# Editing a nanobody against a Novosphingobium PilZ domain protein

The target is a PilZ domain-containing protein from Novosphingobium.

Target sequence: MLVKRAAGHEGNSWGAAPRGPVITATYRRGVLRAKVSVSELTCRSARIDSMDAVKPGMLVWITLPGLEARPATVDWTSGFTAGLSFEAPLHPAILDAILDGRIGSVH

Starting nanobody, numbered sequentially rather than by an antibody scheme: DVQLVESGGGLVQAGGSLGLSCAASGTIFRINVMGWYRQAPGKQREMVATSTSRGVTNYADSAKGRFTISRDNAKNTVYLQMNSLKPEDTAVYYCNYQAPAEGGDVAEYWGQGTQVTVSS

Folding the sequences together gives this model.
């Protein structure tokens, strides 16, 4: 069972620059396809910056470098920033490889 | 390829209930999202409810509290139970199947649609 966050976000990214590496990913919602900036990536979650207007509860697809597309749910939004929860968590070794730049291109 | 077979549409009076089903066959993906979308005359197609293969659900605001999506993964079938139907729920309802595709893309498949008409 995935615990859904209430309003607000631990580690707070409201109005502040994202912390840590920024990764470019492919994003899809319906017919819209775009590249988005992904930050604060964990096994279960990510922050994205995109031009797409999303609402909490919407389903999107994210393709991280070197991986197949994976579904995610929008947990919160703030302007053009959104927090996502992955439907299936990343394996920790895969996360480490992405963050270290060992899978695909980062930045 | 994925084929979708829908059933359950029809005419119902306001306040009534109706159940839809959609069975997927062909190349079935372990990671997939199935759902229901609807389109009323003169309007854009809109999401009604979706369910991931792991059972995570998402509902449009108009459906919350009245509609329930469920699925049977052994049968690759998704269901939409619609209660407390209103005339504004009148639309063609489409089954949708999404799965990972080559190149990090998403493959998307649609059913033919089934008419739901809610009379006042």
């Amino acid at each position: 069972m995935l615990v859904k966050r209430a309003a607000g976000h631990e580690g707070n990214s409201w109005g502040a620059a994202p912390r840590g590496p920024v990764i470019t990913a492919t994003y899809r919602r319906g017919v819209l396809r775009a590249k988005v900036s992904v930050s604060e990536l964990t096994c279960r979650s990510a922050r994205i910056d995109s031009m797409d207007a999303v609402k909490p509860g919407m389903l999107v697809w994210i393709t991280l470098p070197g991986l197949e597309a994976r579904p995610a749910t929008v947990d919160w939004t703030s302007g053009f920033t959104a927090g996502l929860s992955f439907e299936a968590p990343l394996h920790p070794a895969i996360l480490d490889a992405i963050l270290d730049g060992r899978i695909g291109s980062v930045h | 390829d994925v084929q979708l077979v829908e059933s359950g549409g029809g005419l119902v009076q306001a306040g009534g209930s109706l159940g839809l089903s959609c069975a997927a066959s062909g190349t079935i993906f372990r990671i997939n999202v199935m759902g229901w979308y609807r389109q009323a005359p003169g309007k854009q197609r809109e999401m009604v409810a979706t369910s991931t293969s792991r059972g995570v659900t998402n509902y449009a605001d108009s459906a919350k509290g009245r509609f329930t999506i469920s699925r049977d993964n052994a049968k690759n079938t998704v269901y939409l139970q619609m209660n407390s139907l209103k005339p504004e729920d009148t639309a063609v309802y489409y089954c949708n199947y999404q799965a990972p595709a080559e190149g990090g893309d998403v493959a998307e498949y649609w059913g033919q649609g089934t008419q739901v008409t809610v009379s006042s």

Every structure and every effect on binding described here comes from computer prediction, not from measurement.

## V33I/E108D

What happens when one side chain grows and another shrinks? The binder's V33, in CDR1, rests against the target's L59, W61 and P71, while E108, in CDR3, forms a salt bridge with the target's R28.

The pair is predicted to strengthen binding and is carried forward. I33 concentrates on W61, and D108 keeps the salt bridge. Elsewhere, the binder's T52 and N58 settle against L59, and its V106 gains a backbone hydrogen bond to the target's R33. The interface may simply seat better, though neither edit can take the credit alone.

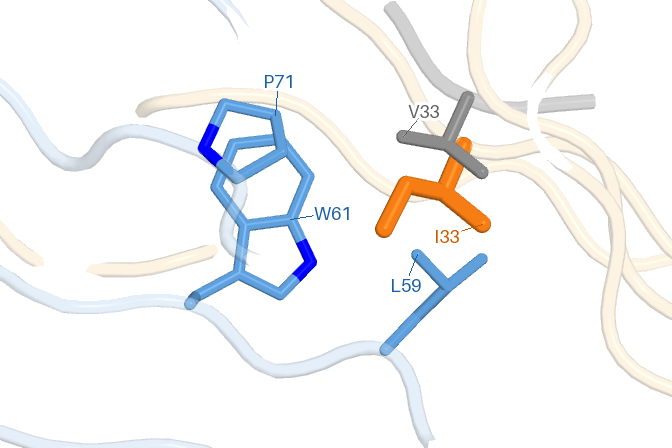
V33I beside the target's L59, W61 and P71, with the old side chain gray, the new one orange and target residues blue. Dashes in these pictures mark polar contacts in a single prediction; some don't hold up in repeat predictions, and the text doesn't count them.

## I31G

Does CDR1 need the side chain of I31, which lies against the target's W61 and P71?

With glycine there, the variant ranks better and becomes the best design so far. G31 only grazes those residues, but the binder's I33 regains contact with P71. Perhaps glycine's flexibility lets the loop place I33 more comfortably.

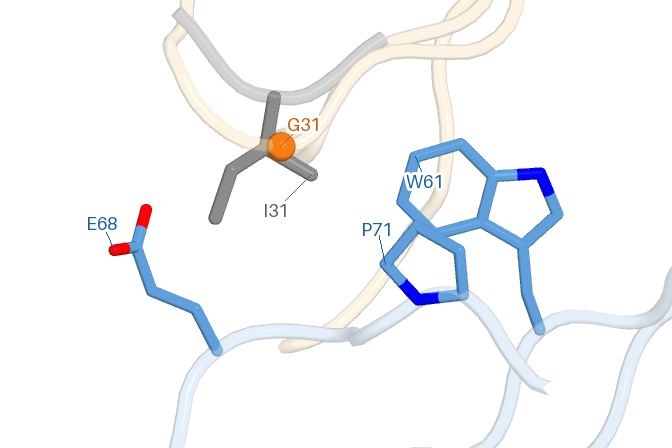
I31G with the target's W61, E68 and P71.

## G31N/N32S/S53G

What do small edits at the margins do? The binder's G31 and N32 skim the target's W61, G31 also skims P71, and S53 in CDR2 just reaches E87.

The prediction is essentially unchanged, so the edits are not kept. N31 leans on P71, while S32 and G53 stay peripheral. These positions seem to bear little load.

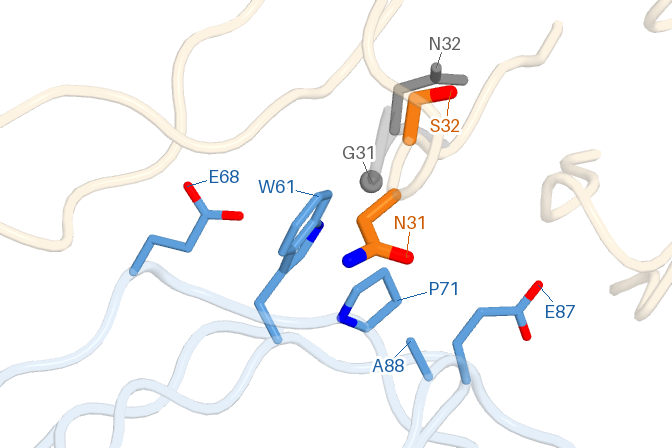
G31N and N32S with the target's W61, E68, P71, E87 and A88.

## P100G

How does CDR3 respond to trading proline for glycine? The binder's P100 sits against the target's W61 and E68.

This variant is predicted to bind far more weakly and is dropped. G100 makes only glancing contact with W61 and A69. Proline rings stack well on aromatic side chains and also stiffen loops, so the edit probably costs both packing and shape.

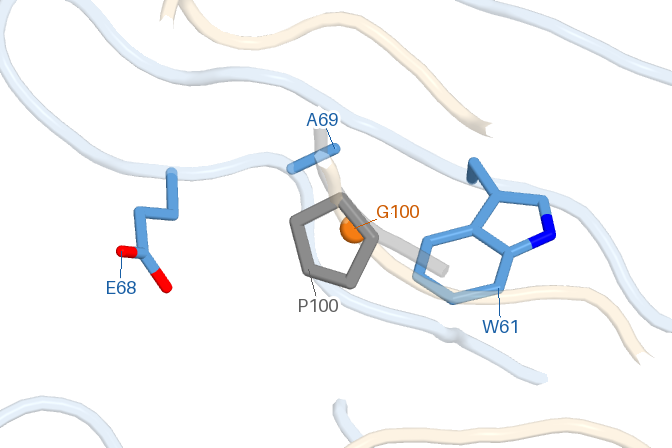
P100G with the target's W61, E68 and A69.

## A99Y

Is an aromatic ring useful next door? The binder's A99, in CDR3, only brushes the target's W61.

Tyrosine comes out behind in the prediction, so alanine stays. Y99 engages W61 no more than alanine did, although the binder's P100 picks up the target's A69. The contacts do not explain the decline.

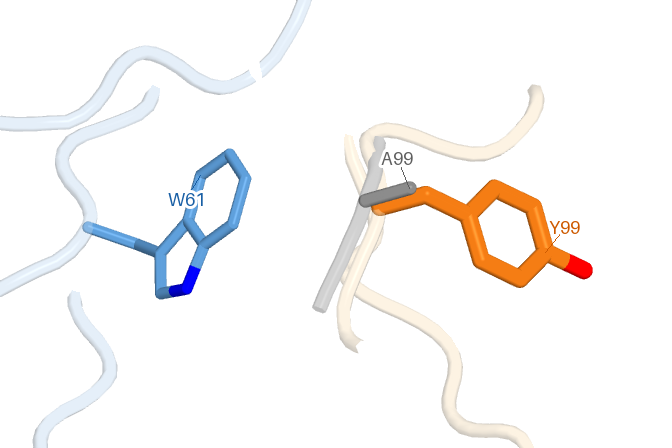
A99Y with the target's W61.

## G31D/P100V/D105E

What about editing CDR1 and CDR3 together? The binder's G31 skims the target's W61 and P71, P100 presses on W61 and E68, and D105 pairs with the target's R33.

The combination ranks far worse and is discarded. The prediction cannot place the nanobody reliably, so there are no new contacts to read. Losing the proline is a plausible cause, given P100G, but the other edits may contribute.

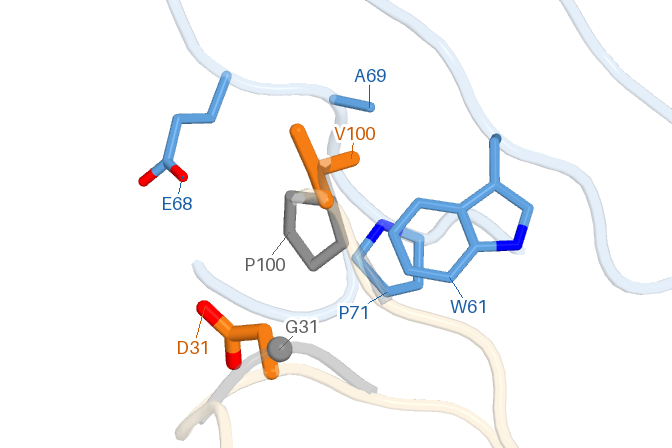
P100V and G31D, overlaid on the earlier design's pose, with the target's W61, E68, A69 and P71.

## V106M/D108Q

Can the end of CDR3 take a longer hydrophobic residue and a neutral amide? The binder's V106 nestles against the target's R28 and W61, with backbone hydrogen bonds to R28 and R33. D108 forms a salt bridge with R28.

These edits are predicted to weaken binding greatly and are not kept. The binder's placement is too uncertain to interpret. Glutamine cannot supply the charge that complements R28, which may matter, but its effect is not separated from methionine's.

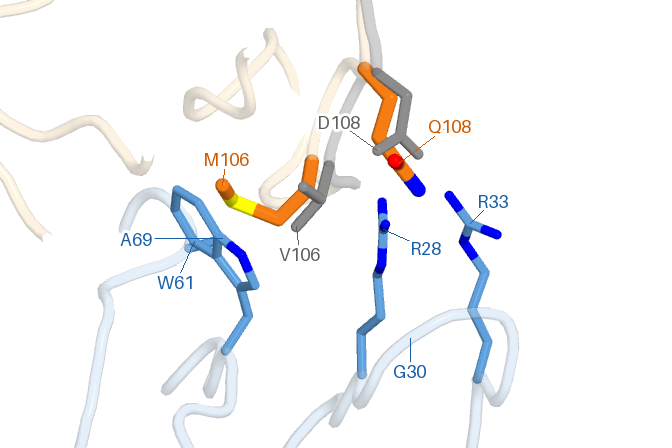
V106M and D108Q, overlaid on the earlier design's pose, with the target's R28, G30, R33, W61 and A69.

## T50I/T52S/N58D

How does CDR2 respond to edits around the target's L59? The binder's T50 hardly reaches that leucine, while T52 and N58 rest on it. T52 also touches and hydrogen-bonds to the target's E87.

This variant comes out ahead in the prediction and is the new best design so far. I50 now lies against L59, and S52 keeps both its L59 contact and the hydrogen bond to E87. D58 meets the target's M58 and L59 and hydrogen-bonds to the L59 backbone. In CDR3, D108 adds a salt bridge to the target's R33. Fuller burial of the leucine is a likely benefit, though the edits share the credit.

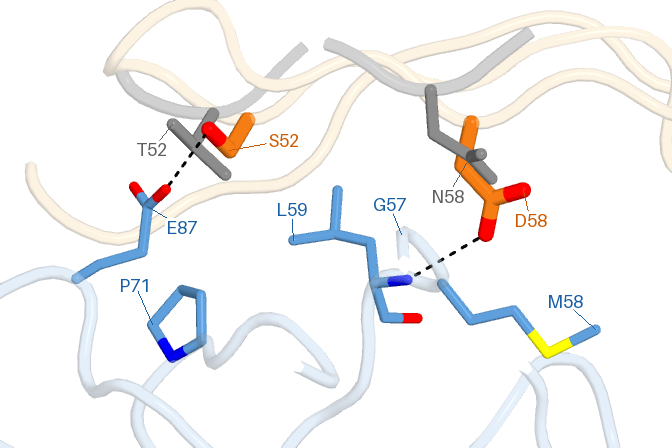
T52S and N58D with the target's G57, M58, L59, P71 and E87.

## R54N

Does the charge on R54 matter? This CDR2 residue lies along the target's E87 and hydrogen-bonds to its backbone.

Asparagine ranks about the same, and R54 stays. N54 makes the same contacts, suggesting that a hydrogen-bond donor is enough here even without a positive charge.

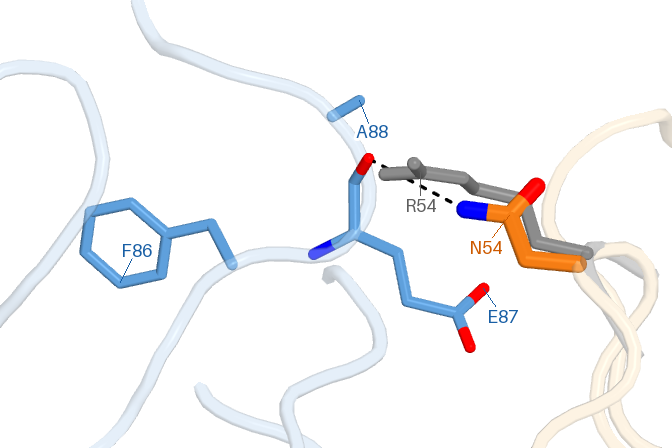
R54N with the target's F86, E87 and A88.

## Q98W

What if tryptophan faces tryptophan? The binder's Q98, in CDR3, both touches and hydrogen-bonds to the target's W61.

The variant falls far behind in the prediction and is set aside. The nanobody adopts a different pose, with W98 against the target's P89, L90 and H91. The large ring probably cannot fit where glutamine did, or reproduce its hydrogen bond.

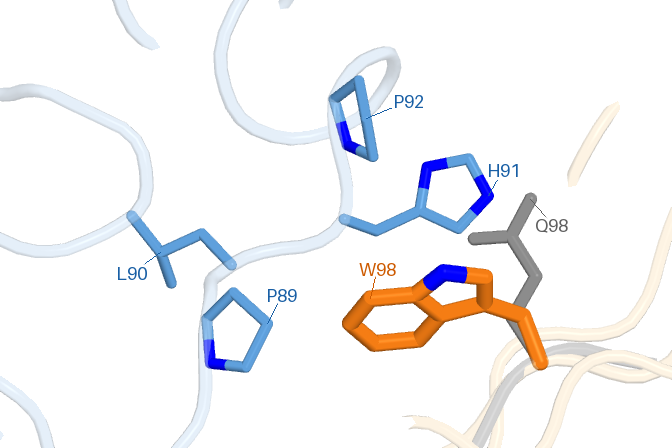
Q98W, with the old binder overlaid on the new pose, beside the target's P89, L90, H91 and P92.

## V106Y

Is there room for tyrosine at binder position 106? The valine touches the target's R28 and W61, and its backbone bonds to R28 and R33.

Predicted binding holds level, so valine is retained. Y106 spreads across the target's Y27, R28, R33, W61 and A69 and hydrogen-bonds to T26, T63 and the Y27 backbone. These gains may only offset valine's lost backbone bonds. The tolerance for bulk also points tentatively to D108Q as the problem in V106M/D108Q.

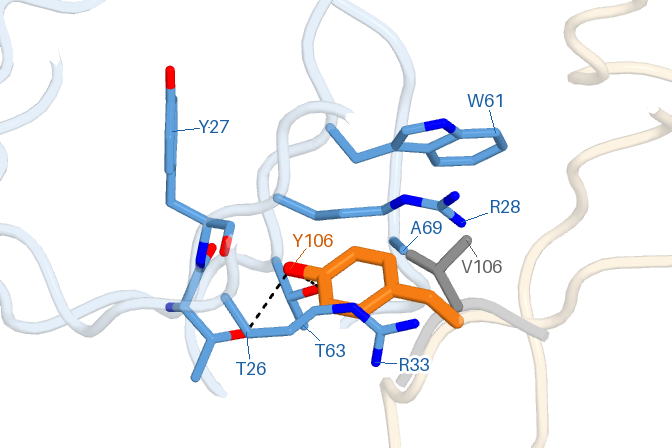
V106Y with the target's T26, Y27, R28, R33, W61, T63 and A69.

## N32F

What does a phenyl ring do in CDR1? The binder's N32 has only fleeting contact with the target's W61.

The ranking hardly moves, and the edit is not adopted. F32 merely grazes W61 and P71, so this position seems poorly placed to bury a ring.

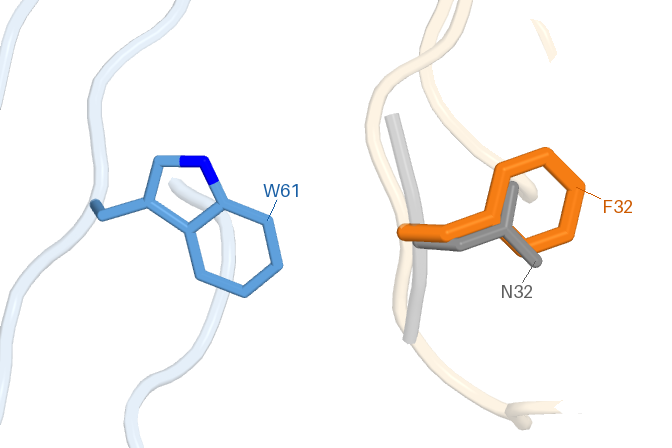
N32F with the target's W61.

## S51V

Would a nonpolar residue make a difference at S51, a CDR2 position at the fringe of the target's L59?

Valine leaves the prediction about where it was, and serine remains. V51 engages L59 just as faintly, probably because the side chain is not aimed at it.

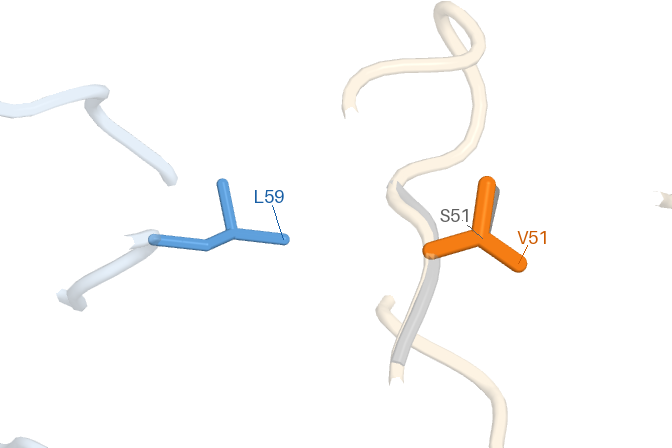
S51V with the target's L59.

## V56R/G104H

How do larger polar residues fare in CDR2 and CDR3? The binder's V56 rests on the target's L59, and the backbone of G104 hydrogen-bonds to T63.

The pair is predicted to bind more weakly and is dropped. H104 keeps the T63 bond, reaches the target's G66 and L67, and bonds to the L67 backbone. R56, however, only skims L59, T73 and E87. Uncovering L59 may outweigh what histidine adds, though neither edit is tested alone.

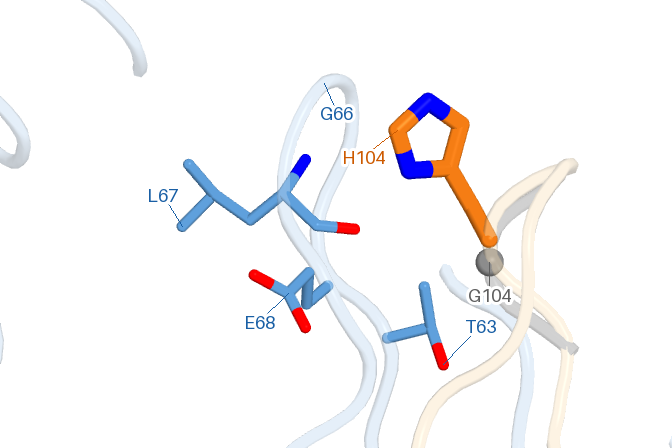
G104H with the target's T63, G66, L67 and E68.

## G31R/D105Y

What follows from adding a charge in CDR1 and removing one in CDR3? The binder's G31 lightly touches the target's W61 and P71, and D105 forms a salt bridge with the target's R33.

The variant ranks about level and is not carried forward. R31 lies across W61, E68, R70 and P71, pairing with E68 but approaching the like charge of R70. Y105 gives up its salt bridge and just brushes A69. Gains and losses may cancel.

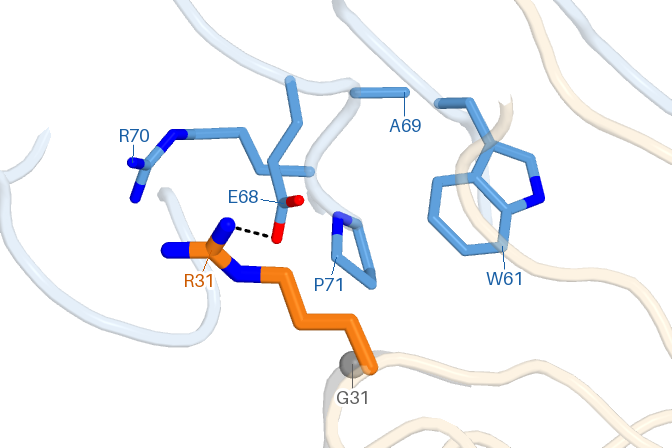
G31R with the target's W61, E68, A69, R70 and P71.

## I33R

Can arginine stand in for the binder's I33, which now covers the target's L59, W61 and P71?

It ranks worse, so isoleucine stays. The arginine touches the same residues and hydrogen-bonds to the backbones of the target's V60 and A72, but the binder's V106 loses its backbone bond to the target's R33. Burying a charge on this nonpolar patch probably costs more than the new bonds return.

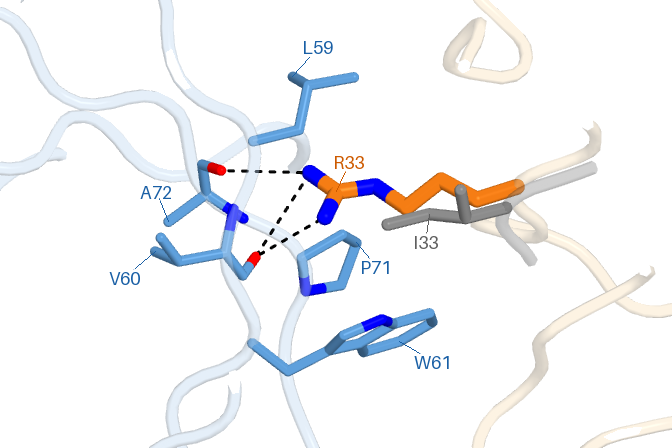
I33R with the target's L59, V60, W61, P71 and A72.

## I33W/T57S/D58M

What about tryptophan on that patch, together with CDR2 edits? The binder's I33 covers the target's L59, W61 and P71, and T57 skims G57. D58 touches the target's M58 and L59 and bonds to the L59 backbone.

Predicted binding is much weaker, and the edits are dropped. The pose shifts: W33 keeps the patch and adds a hydrogen bond to E87, S57 has no stable contact, and the binder's M58 moves to the target's T73. The binder's S52 and V56 leave L59, and R54 loses its bond to E87. Tryptophan's bulk, the loss of aspartate, or both may dislodge CDR2.

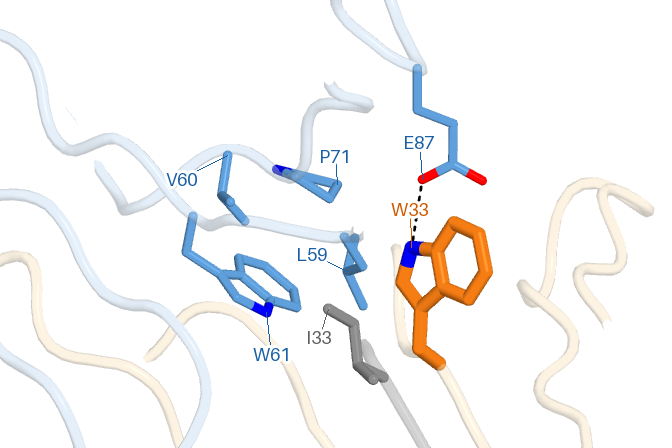
I33W with the target's L59, V60, W61, P71 and E87.

## The resulting design

The best design overall carries I31G/V33I/T50I/T52S/N58D/E108D. It ranks far better than the starting nanobody, and its interface is predicted with confidence.

Final sequence: DVQLVESGGGLVQAGGSLGLSCAASGTIFRGNIMGWYRQAPGKQREMVAISSSRGVTDYADSAKGRFTISRDNAKNTVYLQMNSLKPEDTAVYYCNYQAPAEGGDVADYWGQGTQVTVSS

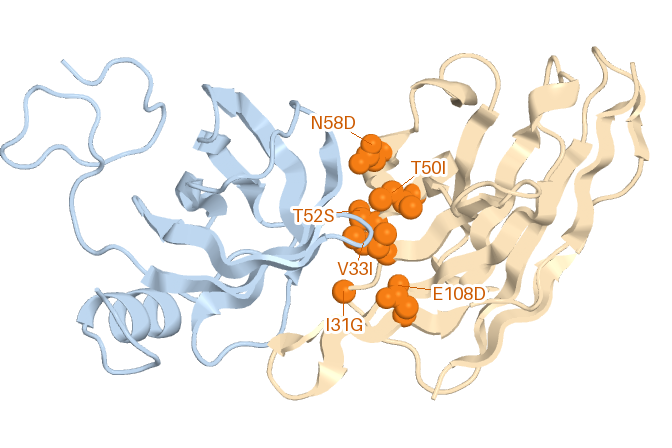
The whole final complex, with the target pale blue, the binder pale orange and side chains that differ from the start as orange spheres.

## What this target wants from a binder

The predictions favor close, moderately sized cover for the target's L59, W61 and P71. The binder's aliphatic I33 spans that patch, with I50 and V56 around L59. Against W61, glutamine at binder position 98 and proline at 100 have the clearest support, since replacing either alone sharply weakens predicted binding.

Around this core, the favored design places polar partners. The binder's S52 and R54 hydrogen-bond to the target's E87, with asparagine serving equally at 54, and D58 bonds to the L59 backbone. In CDR3, the backbones of G104 and V106 bond to the target's T63, R28 and R33, and the acidic D105 and D108 complement those arginines. Keeping an acid at 108 looks prudent, while the one at 105 can be given up at least alongside G31R.

Glycine is favored over isoleucine at binder position 31, and positions 32, 51, 53 and 106 tolerate some change without predicted gain. The predictions argue against arginine at 33, large aromatics at 98 or 99, losing the proline at 100, and combinations that pull CDR2 off L59. Extra contacts alone are no guarantee of a better ranking.